# Editing a nanobody against a halobacterial DUF123 protein

The target was a DUF123 domain-containing protein from Halobacteria. Its binding site combined largely hydrophobic helix surfaces with neighbouring strands and loops bearing several acidic residues.

Target sequence: MAAPGSYILIVAVDQPTTIEVGALGDREFTAEGYAYVGSAFGPGGLSRVDRHRRVASGDHDTRHWHIDYLLSADSTRLASDETYPNEDIECALATAFADAGCKPVAAFGASDCDCNSHLWELDDLSLPKAVKTVSEGTD

Starting nanobody: QVQLQESGGGLVQAGGSLRLSCKASGITSNVLSETWYRQAPGKERELVALIFGSFLSETVDSVKGRFTISRDNVQNTVYLEMNNLKPEDTAVYYCNAVLASGLRAYWGQGTQVTVSS

Predicted starting complex, target first:
Amino acid sequence: MAAPGSYILIVAVDQPTTIEVGALGDREFTAEGYAYVGSAFGPGGLSRVDRHRRVASGDHDTRHWHIDYLLSADSTRLASDETYPNEDIECALATAFADAGCKPVAAFGASDCDCNSHLWELDDLSLPKAVKTVSEGTD
Amino acid sequence: QVQLQESGGGLVQAGGSLRLSCKASGITSNVLSETWYRQAPGKERELVALIFGSFLSETVDSVKGRFTISRDNVQNTVYLEMNNLKPEDTAVYYCNAVLASGLRAYWGQGTQVTVSS
């Protein structure tokens, strides 16, 4: 039985592409990479990351979440994943991305929590800015 | 309690190399990121290099190609390899770690690097 927790997926995009993301409709993905921030505090816990890997590899046919459509697209690949067992950092990390001025994919994955987006464009400056914001903190 | 201790600083001639270490103790949750900062006399502290998770390491443009950051998970130590050092690299170098638990940041005490011409 897998622990509950939070996770990050790094999705690489081989070339700019348009993907139909379920009910969101078509979305353009022009960045080279994206960070998806997720949580797995329901049944199954962090085994959800194993499901994400199967969707990305074509070993799982069901498309339920927005992330499923991104992971299964021909022009994308799951470059890495990172889990944080027993840590509930999904919205805190999303806030850090936003405070650093990183560009979100609007409404992506937002139905299950209070944060505005779960998918963020990565560029050379996105993660350094977010890390700097958290490292320097606010009192 | 989380503690970070830098070492490996010192005096070196321009063109030389140093390896800084940051050893962490008291870590009780996953580490989200590790960062090296530096502060020269009379200047603001600036970010130099970072590691985020297992998938990203970066250095700022002014040291790109000369500095490399890395992590040894067995020893709980982060390194900054500094090559082709220049007088403008003279500063106190600080390590910082952000833990996943609460996104809490911790700082080391700093290690002096002095590059003579």

Every structure and binding outcome here was predicted by computer, and none was measured. Each step edited the parent, meaning the best design so far. Numbering runs sequentially along each chain rather than by an antibody scheme, and residues belong to the binder unless marked as the target's.

1. Changing Gly53 to Asp, Leu56 to Asp and Leu103 to His greatly weakened predicted binding. The leucines had rested on target Leu127 and Ala92, respectively, while Gly53 grazed target Glu82 and Tyr84. The variant had no reliable pose, so any explanation is inference: a side chain at 53 may have been crowded, or polar groups may have suited the greasy contacts poorly.

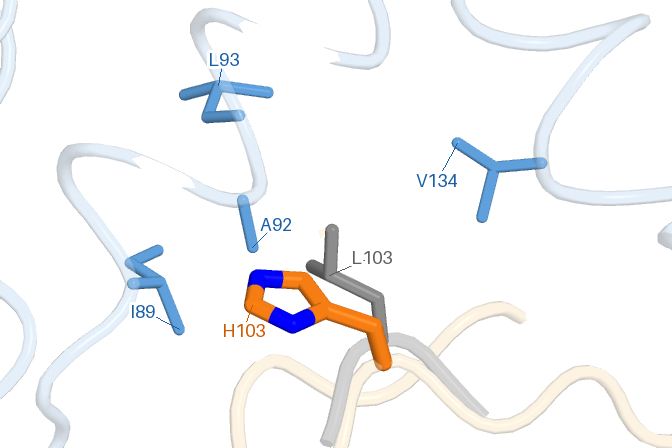
Leu103 to His, overlaid on the parent's pose, with the old side chain gray, the new one orange, and target Ala92, Leu93 and Val134 blue. Here and below, any dashes link polar atoms that lie close in one sampled model; a bond that most other predictions lack is treated as absent in the text.

2. The binder was altered by Leu32 to Val, Leu56 to Gly and Val98 to Ile, and its modelled grip tightened greatly. Val32 kept target Tyr84 but let go of target Leu93, and Gly56 gave up target Leu127. Ile98 held target Val134 and traded target Ser135 for Val131, plausibly a better match for a hydrocarbon side chain. Elsewhere, Asn30 gained a hydrogen bond to the target's Thr83 backbone, while target Ser135 gained one from Tyr37 and packing from Trp107. No single edit could be credited, and all three were carried forward.

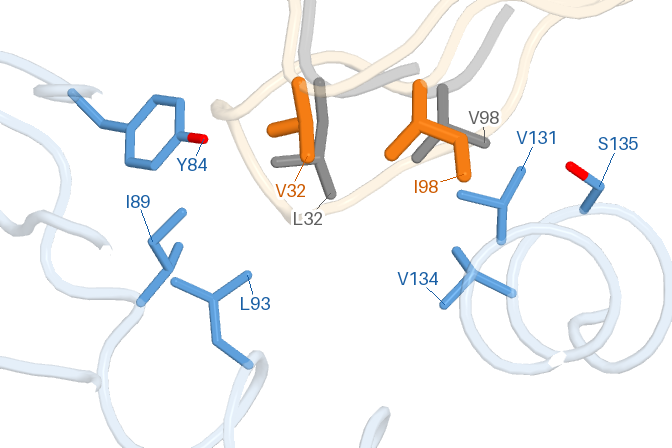
Val98 to Ile and Leu32 to Val, with target Tyr84, Leu93, Val131 and Val134.

3. This step tested Leu50 to Pro, Glu58 to Asn and Ser101 to Val, giving a far looser predicted binder than the parent. Leu50 and Glu58 had both leaned on target Pro128, while Ser101 only brushed target Glu87. No convincing placement emerged. Leucine's particular fit may have mattered, and proline can also distort a strand.

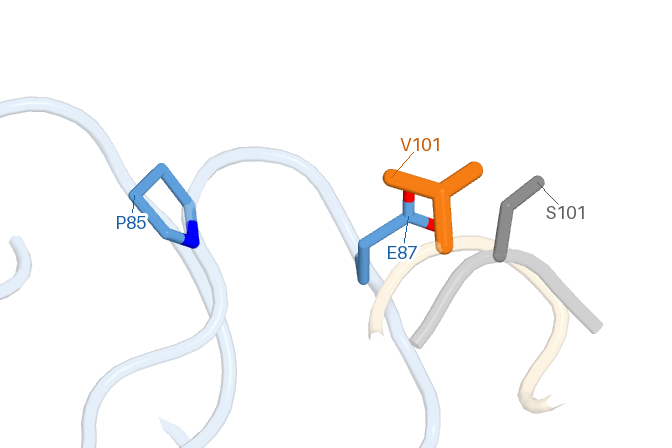
Ser101 to Val, overlaid on the parent's pose, with target Pro85 and Glu87.

4. The consequence of Leu50 to Lys, Ser54 to Asp and Ser101 to Gly was much weaker computed binding. The pose became uncertain. Lysine brought charge to the position that had met target Pro128, and aspartate replaced a serine hydrogen-bonded to target Glu82. Unlike a hydroxyl, a carboxylate cannot donate such a bond, which may have contributed.

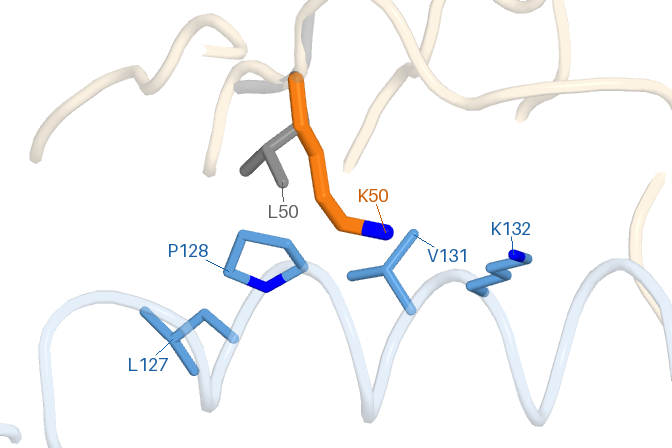
Leu50 to Lys, overlaid on the parent's pose, with target Pro128, Val131 and Lys132.

5. The binder received Leu50 to Asp, Gly53 to Lys and Ser101 to Asn, and its predicted grip loosened sharply. Only Leu50 had made substantial contact, with target Pro128. Although Lys53 might have complemented nearby target Glu82, no dependable pose formed. Losing the leucine or crowding position 53 could explain this.

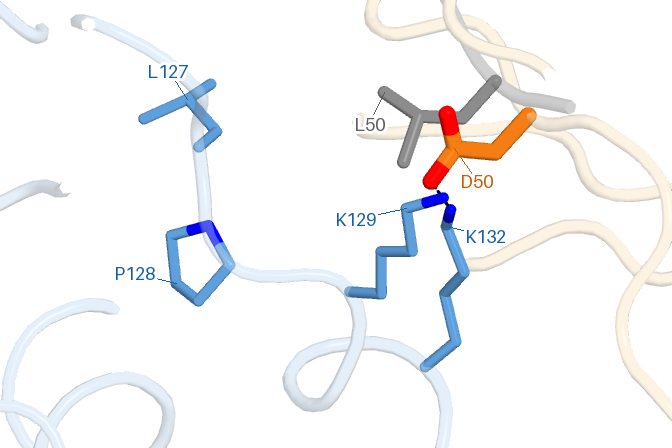
Leu50 to Asp, with target Leu127, Pro128, Lys129 and Lys132.

6. Next came Phe52 to His, Glu58 to Asp and Ala100 to Val, yielding a binder expected to hold far more loosely than the parent. Phe52 had nestled against target Ile8 and Leu127, Glu58 against target Pro128, and Ala100 against target Tyr84 and Glu87. The new contacts were unresolved, but smaller, more polar histidine seemed a poor partner for those aliphatic side chains.

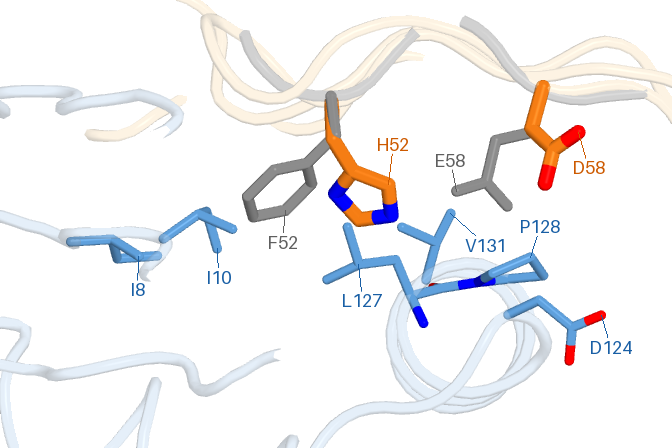
Phe52 to His and Glu58 to Asp, overlaid on the parent's pose, with target Ile8, Leu127 and Pro128.

7. Changing Ser33 to Glu, Ala100 to Asn and Leu103 to Ile greatly weakened modelled binding. Ser33 had sat against target Val131, Ala100 against target Tyr84 and Glu87, and Leu103 across target Ala92, Leu93 and Val134. The variant could not be placed reliably, perhaps because two small residues had grown and isoleucine branches differently from leucine.

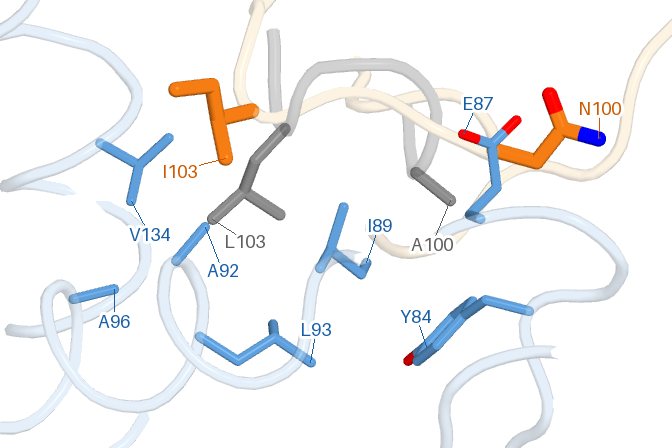
Leu103 to Ile and Ala100 to Asn, overlaid on the parent's pose, with target Tyr84, Glu87, Ala92 and Leu93.

8. The binder was altered by Ser33 to Phe, Glu58 to Asn and Leu103 to Pro, leaving its computed grip much looser. It adopted a different pose: Phe33 met target Ala96 and Phe97, Asn58 hydrogen-bonded to the target's Leu125 backbone, and Pro103 scarcely reached target Thr95. These contacts apparently failed to compensate for the old packing around target Pro128, Val131 and Val134.

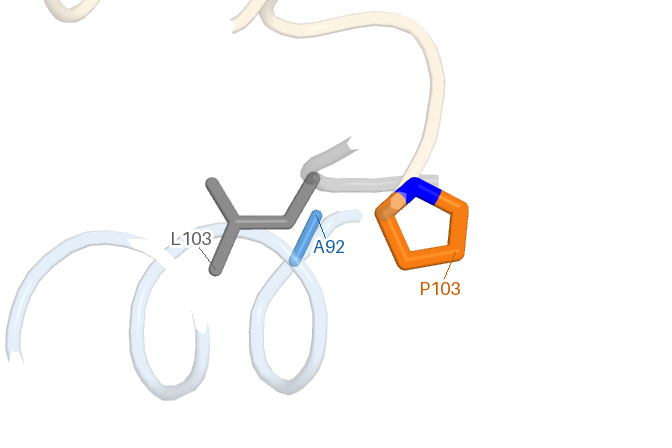
Leu103 to Pro, with the parent overlaid on the new pose beside target Ala92.

9. This step tested Asn30 to Ser, Thr35 to Phe and Ser57 to Ile, giving a far tighter predicted binder than the parent. Thr35 had hardly reached target Val131, whereas Phe35 covered target Val131, Lys132 and Ser135, suggesting that the ring filled a gap along the helix. Ser30 lost the hydrogen bond to target Thr83, and position 57 still had no lasting contact. Tyr37, Leu47 and Leu50 gained packing on target Glu136, Lys132 and Val131, respectively, while Tyr37 and Trp107 lost theirs on target Ser135. All three edits entered the new parent.

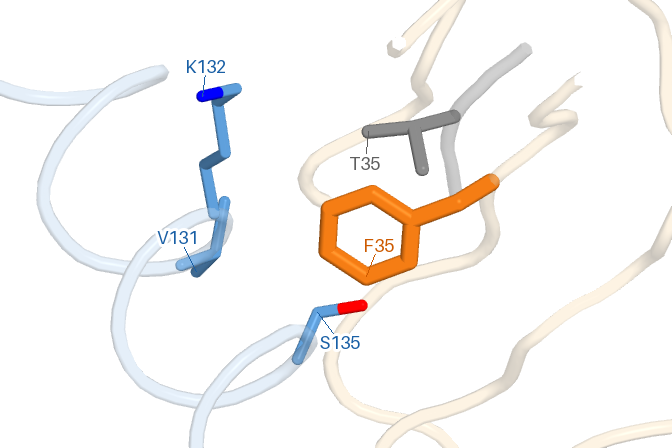
Thr35 to Phe, with target Val131, Lys132 and Ser135.

10. The consequence of Leu50 to Phe, Ser54 to Glu and Ser101 to Val was much weaker predicted binding. Leu50 had bridged target Pro128 and Val131, and Ser54 had hydrogen-bonded to the target's Glu82 and Asp81 backbone. No clear pose remained. Phenylalanine, though hydrophobic, may have fitted badly, and glutamate lacked serine's hydroxyl.

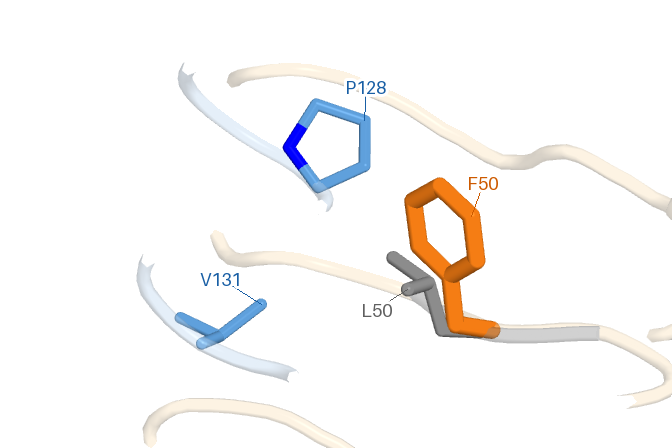
Leu50 to Phe, overlaid on the parent's pose, with target Pro128 and Val131.

11. The binder received Val32 to Thr, Ser54 to Ile and Glu58 to Asp, and its modelled grip loosened greatly. Its placement was uncertain, and each edit offered a possible cause. Threonine added polarity where valine had met target Tyr84, isoleucine's side chain could not hydrogen-bond to target Glu82, and aspartate shortened the reach toward target Pro128.

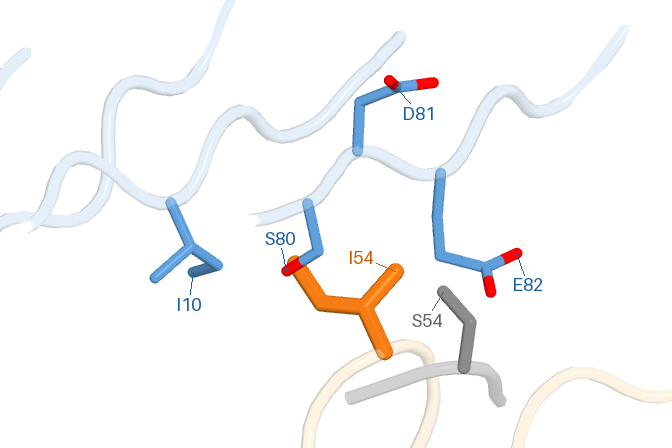
Ser54 to Ile, overlaid on the parent's pose, with target Asp81 and Glu82.

12. Under evaluation were Ser30 to Gly, Ile98 to Leu and Ala105 to Glu, and the result was a far looser computed binder than the parent. Ile98 had spanned target Val131, Val134 and Ser135, with Ala105 also against that serine, while Ser30 was peripheral. No trustworthy pose emerged. Altered branching or a long, charged side chain may have disturbed the fit against the helix.

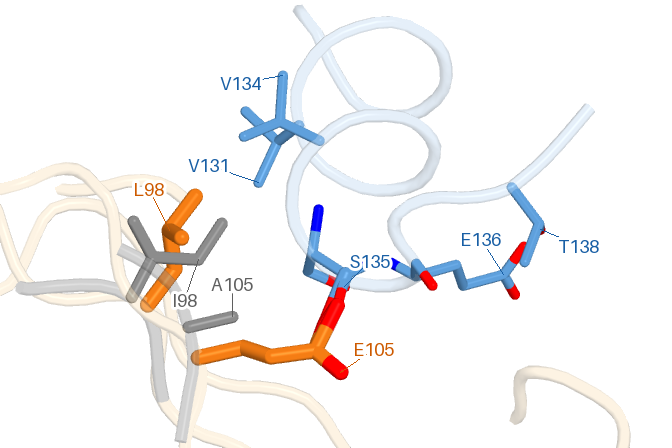
Ala105 to Glu and Ile98 to Leu, with target Val131, Val134 and Ser135.

13. Changing Ser30 to Arg, Phe35 to Tyr and Gly102 to Lys sharply weakened predicted binding. The pose was unresolved. Tyrosine's hydroxyl may have lacked room where Phe35 had met target Val131, Lys132 and Ser135. Equally, long positive side chains may have been disruptive at positions that had only skimmed the target.

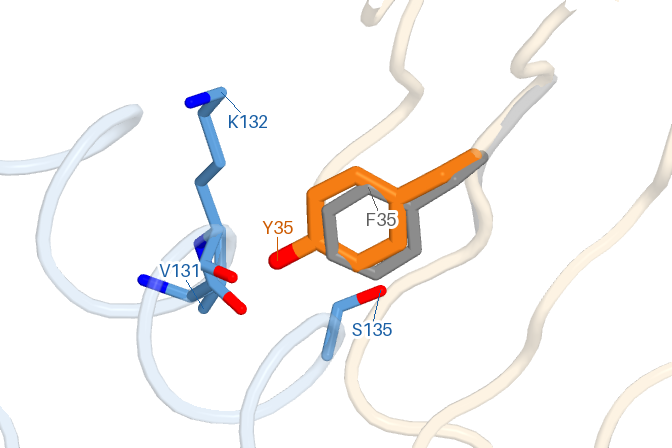
Phe35 to Tyr, overlaid on the parent's pose, with target Val131, Lys132 and Ser135.

14. The binder was altered by Ser30 to Asp, Phe55 to Asp and Ser101 to Leu, and its expected grip became much looser. Phe55 had lain across target Ile8, Ile10, Ser80, Asp81 and Glu82, whereas both serines made only glancing contact. With no reliable new pose, loss of the broad ring was a likely but unproven cause.

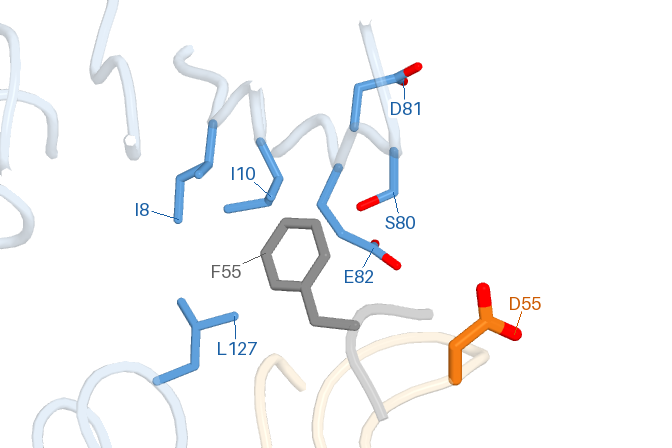
Phe55 to Asp, overlaid on the parent's pose, with target Ile8, Ile10, Asp81 and Glu82.

15. Next came Ser30 to Asn, Val32 to Ile and Phe35 to Thr, producing a far looser predicted binder than the parent. Asn30 regained its bond to the target's Thr83 backbone and Ile32 kept target Tyr84, but Thr35 merely grazed target Val131. Ser33 lost that same valine, and Tyr37 and Leu47 shifted partners. This suggested that the ring at 35 outweighed the restored bond, although no step isolated it.

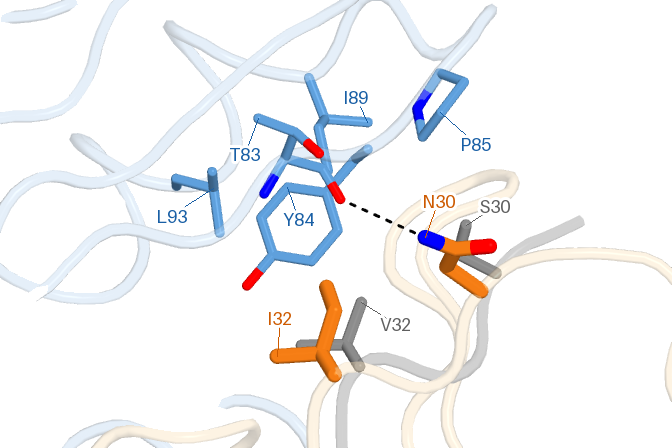
Ser30 to Asn and Val32 to Ile, with target Thr83, Tyr84 and Pro85.

16. The consequence of Phe55 to Met, Gly102 to Gln and Leu103 to Ile was much weaker modelled binding. No convincing pose was found. Flexible methionine may not have replaced a flat ring over target Ile8 and Ile10, nor isoleucine the leucine against target Ala92, Leu93 and Val134. Losing glycine could also have strained CDR3.

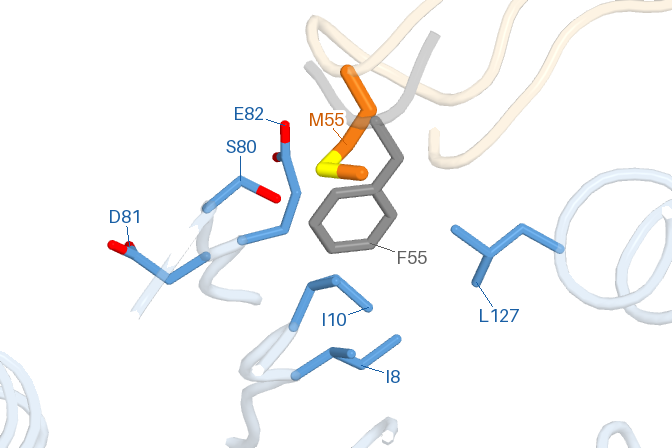
Phe55 to Met, overlaid on the parent's pose, with target Ile8, Ile10 and Glu82.

The best design came from step 9 and was predicted to bind far better than the start. It carried Asn30 to Ser, Leu32 to Val, Thr35 to Phe, Leu56 to Gly, Ser57 to Ile and Val98 to Ile.

Final nanobody: QVQLQESGGGLVQAGGSLRLSCKASGITSSVVSEFWYRQAPGKERELVALIFGSFGIETVDSVKGRFTISRDNVQNTVYLEMNNLKPEDTAVYYCNAILASGLRAYWGQGTQVTVSS

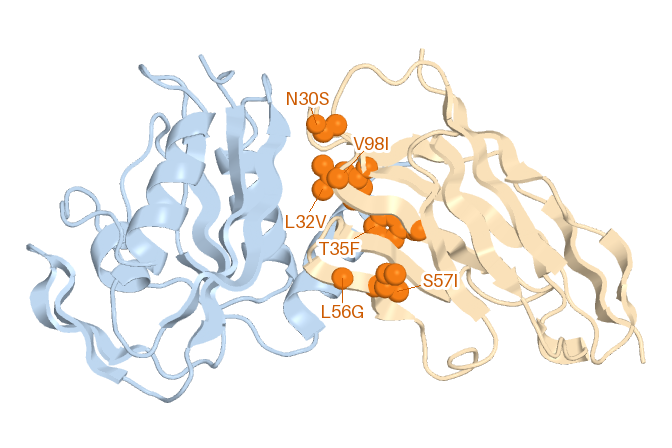
The final complex, with the target pale blue, the binder pale orange and side chains that differ from the start as orange spheres.

The predictions favored close hydrophobic cover of the target helix from Leu127 to Ser135: aromatic Phe35 and Phe52, aliphatic Leu50, Ile98 and Leu103, and small Ser33 and Ala105, with Tyr37 and Asn96 hydrogen-bonding to target Ser135. On the strands, they favored Phe55's ring over target Ile8 and Ile10, Ser54's hydroxyl beside target Glu82, and compact Val32 and Ala100 against target Tyr84. Because edits came in groups, the warnings are tentative: avoid adding charge at these contacts, replacing Leu50 or Ser54, or assuming that one hydrophobic side chain can stand in for another.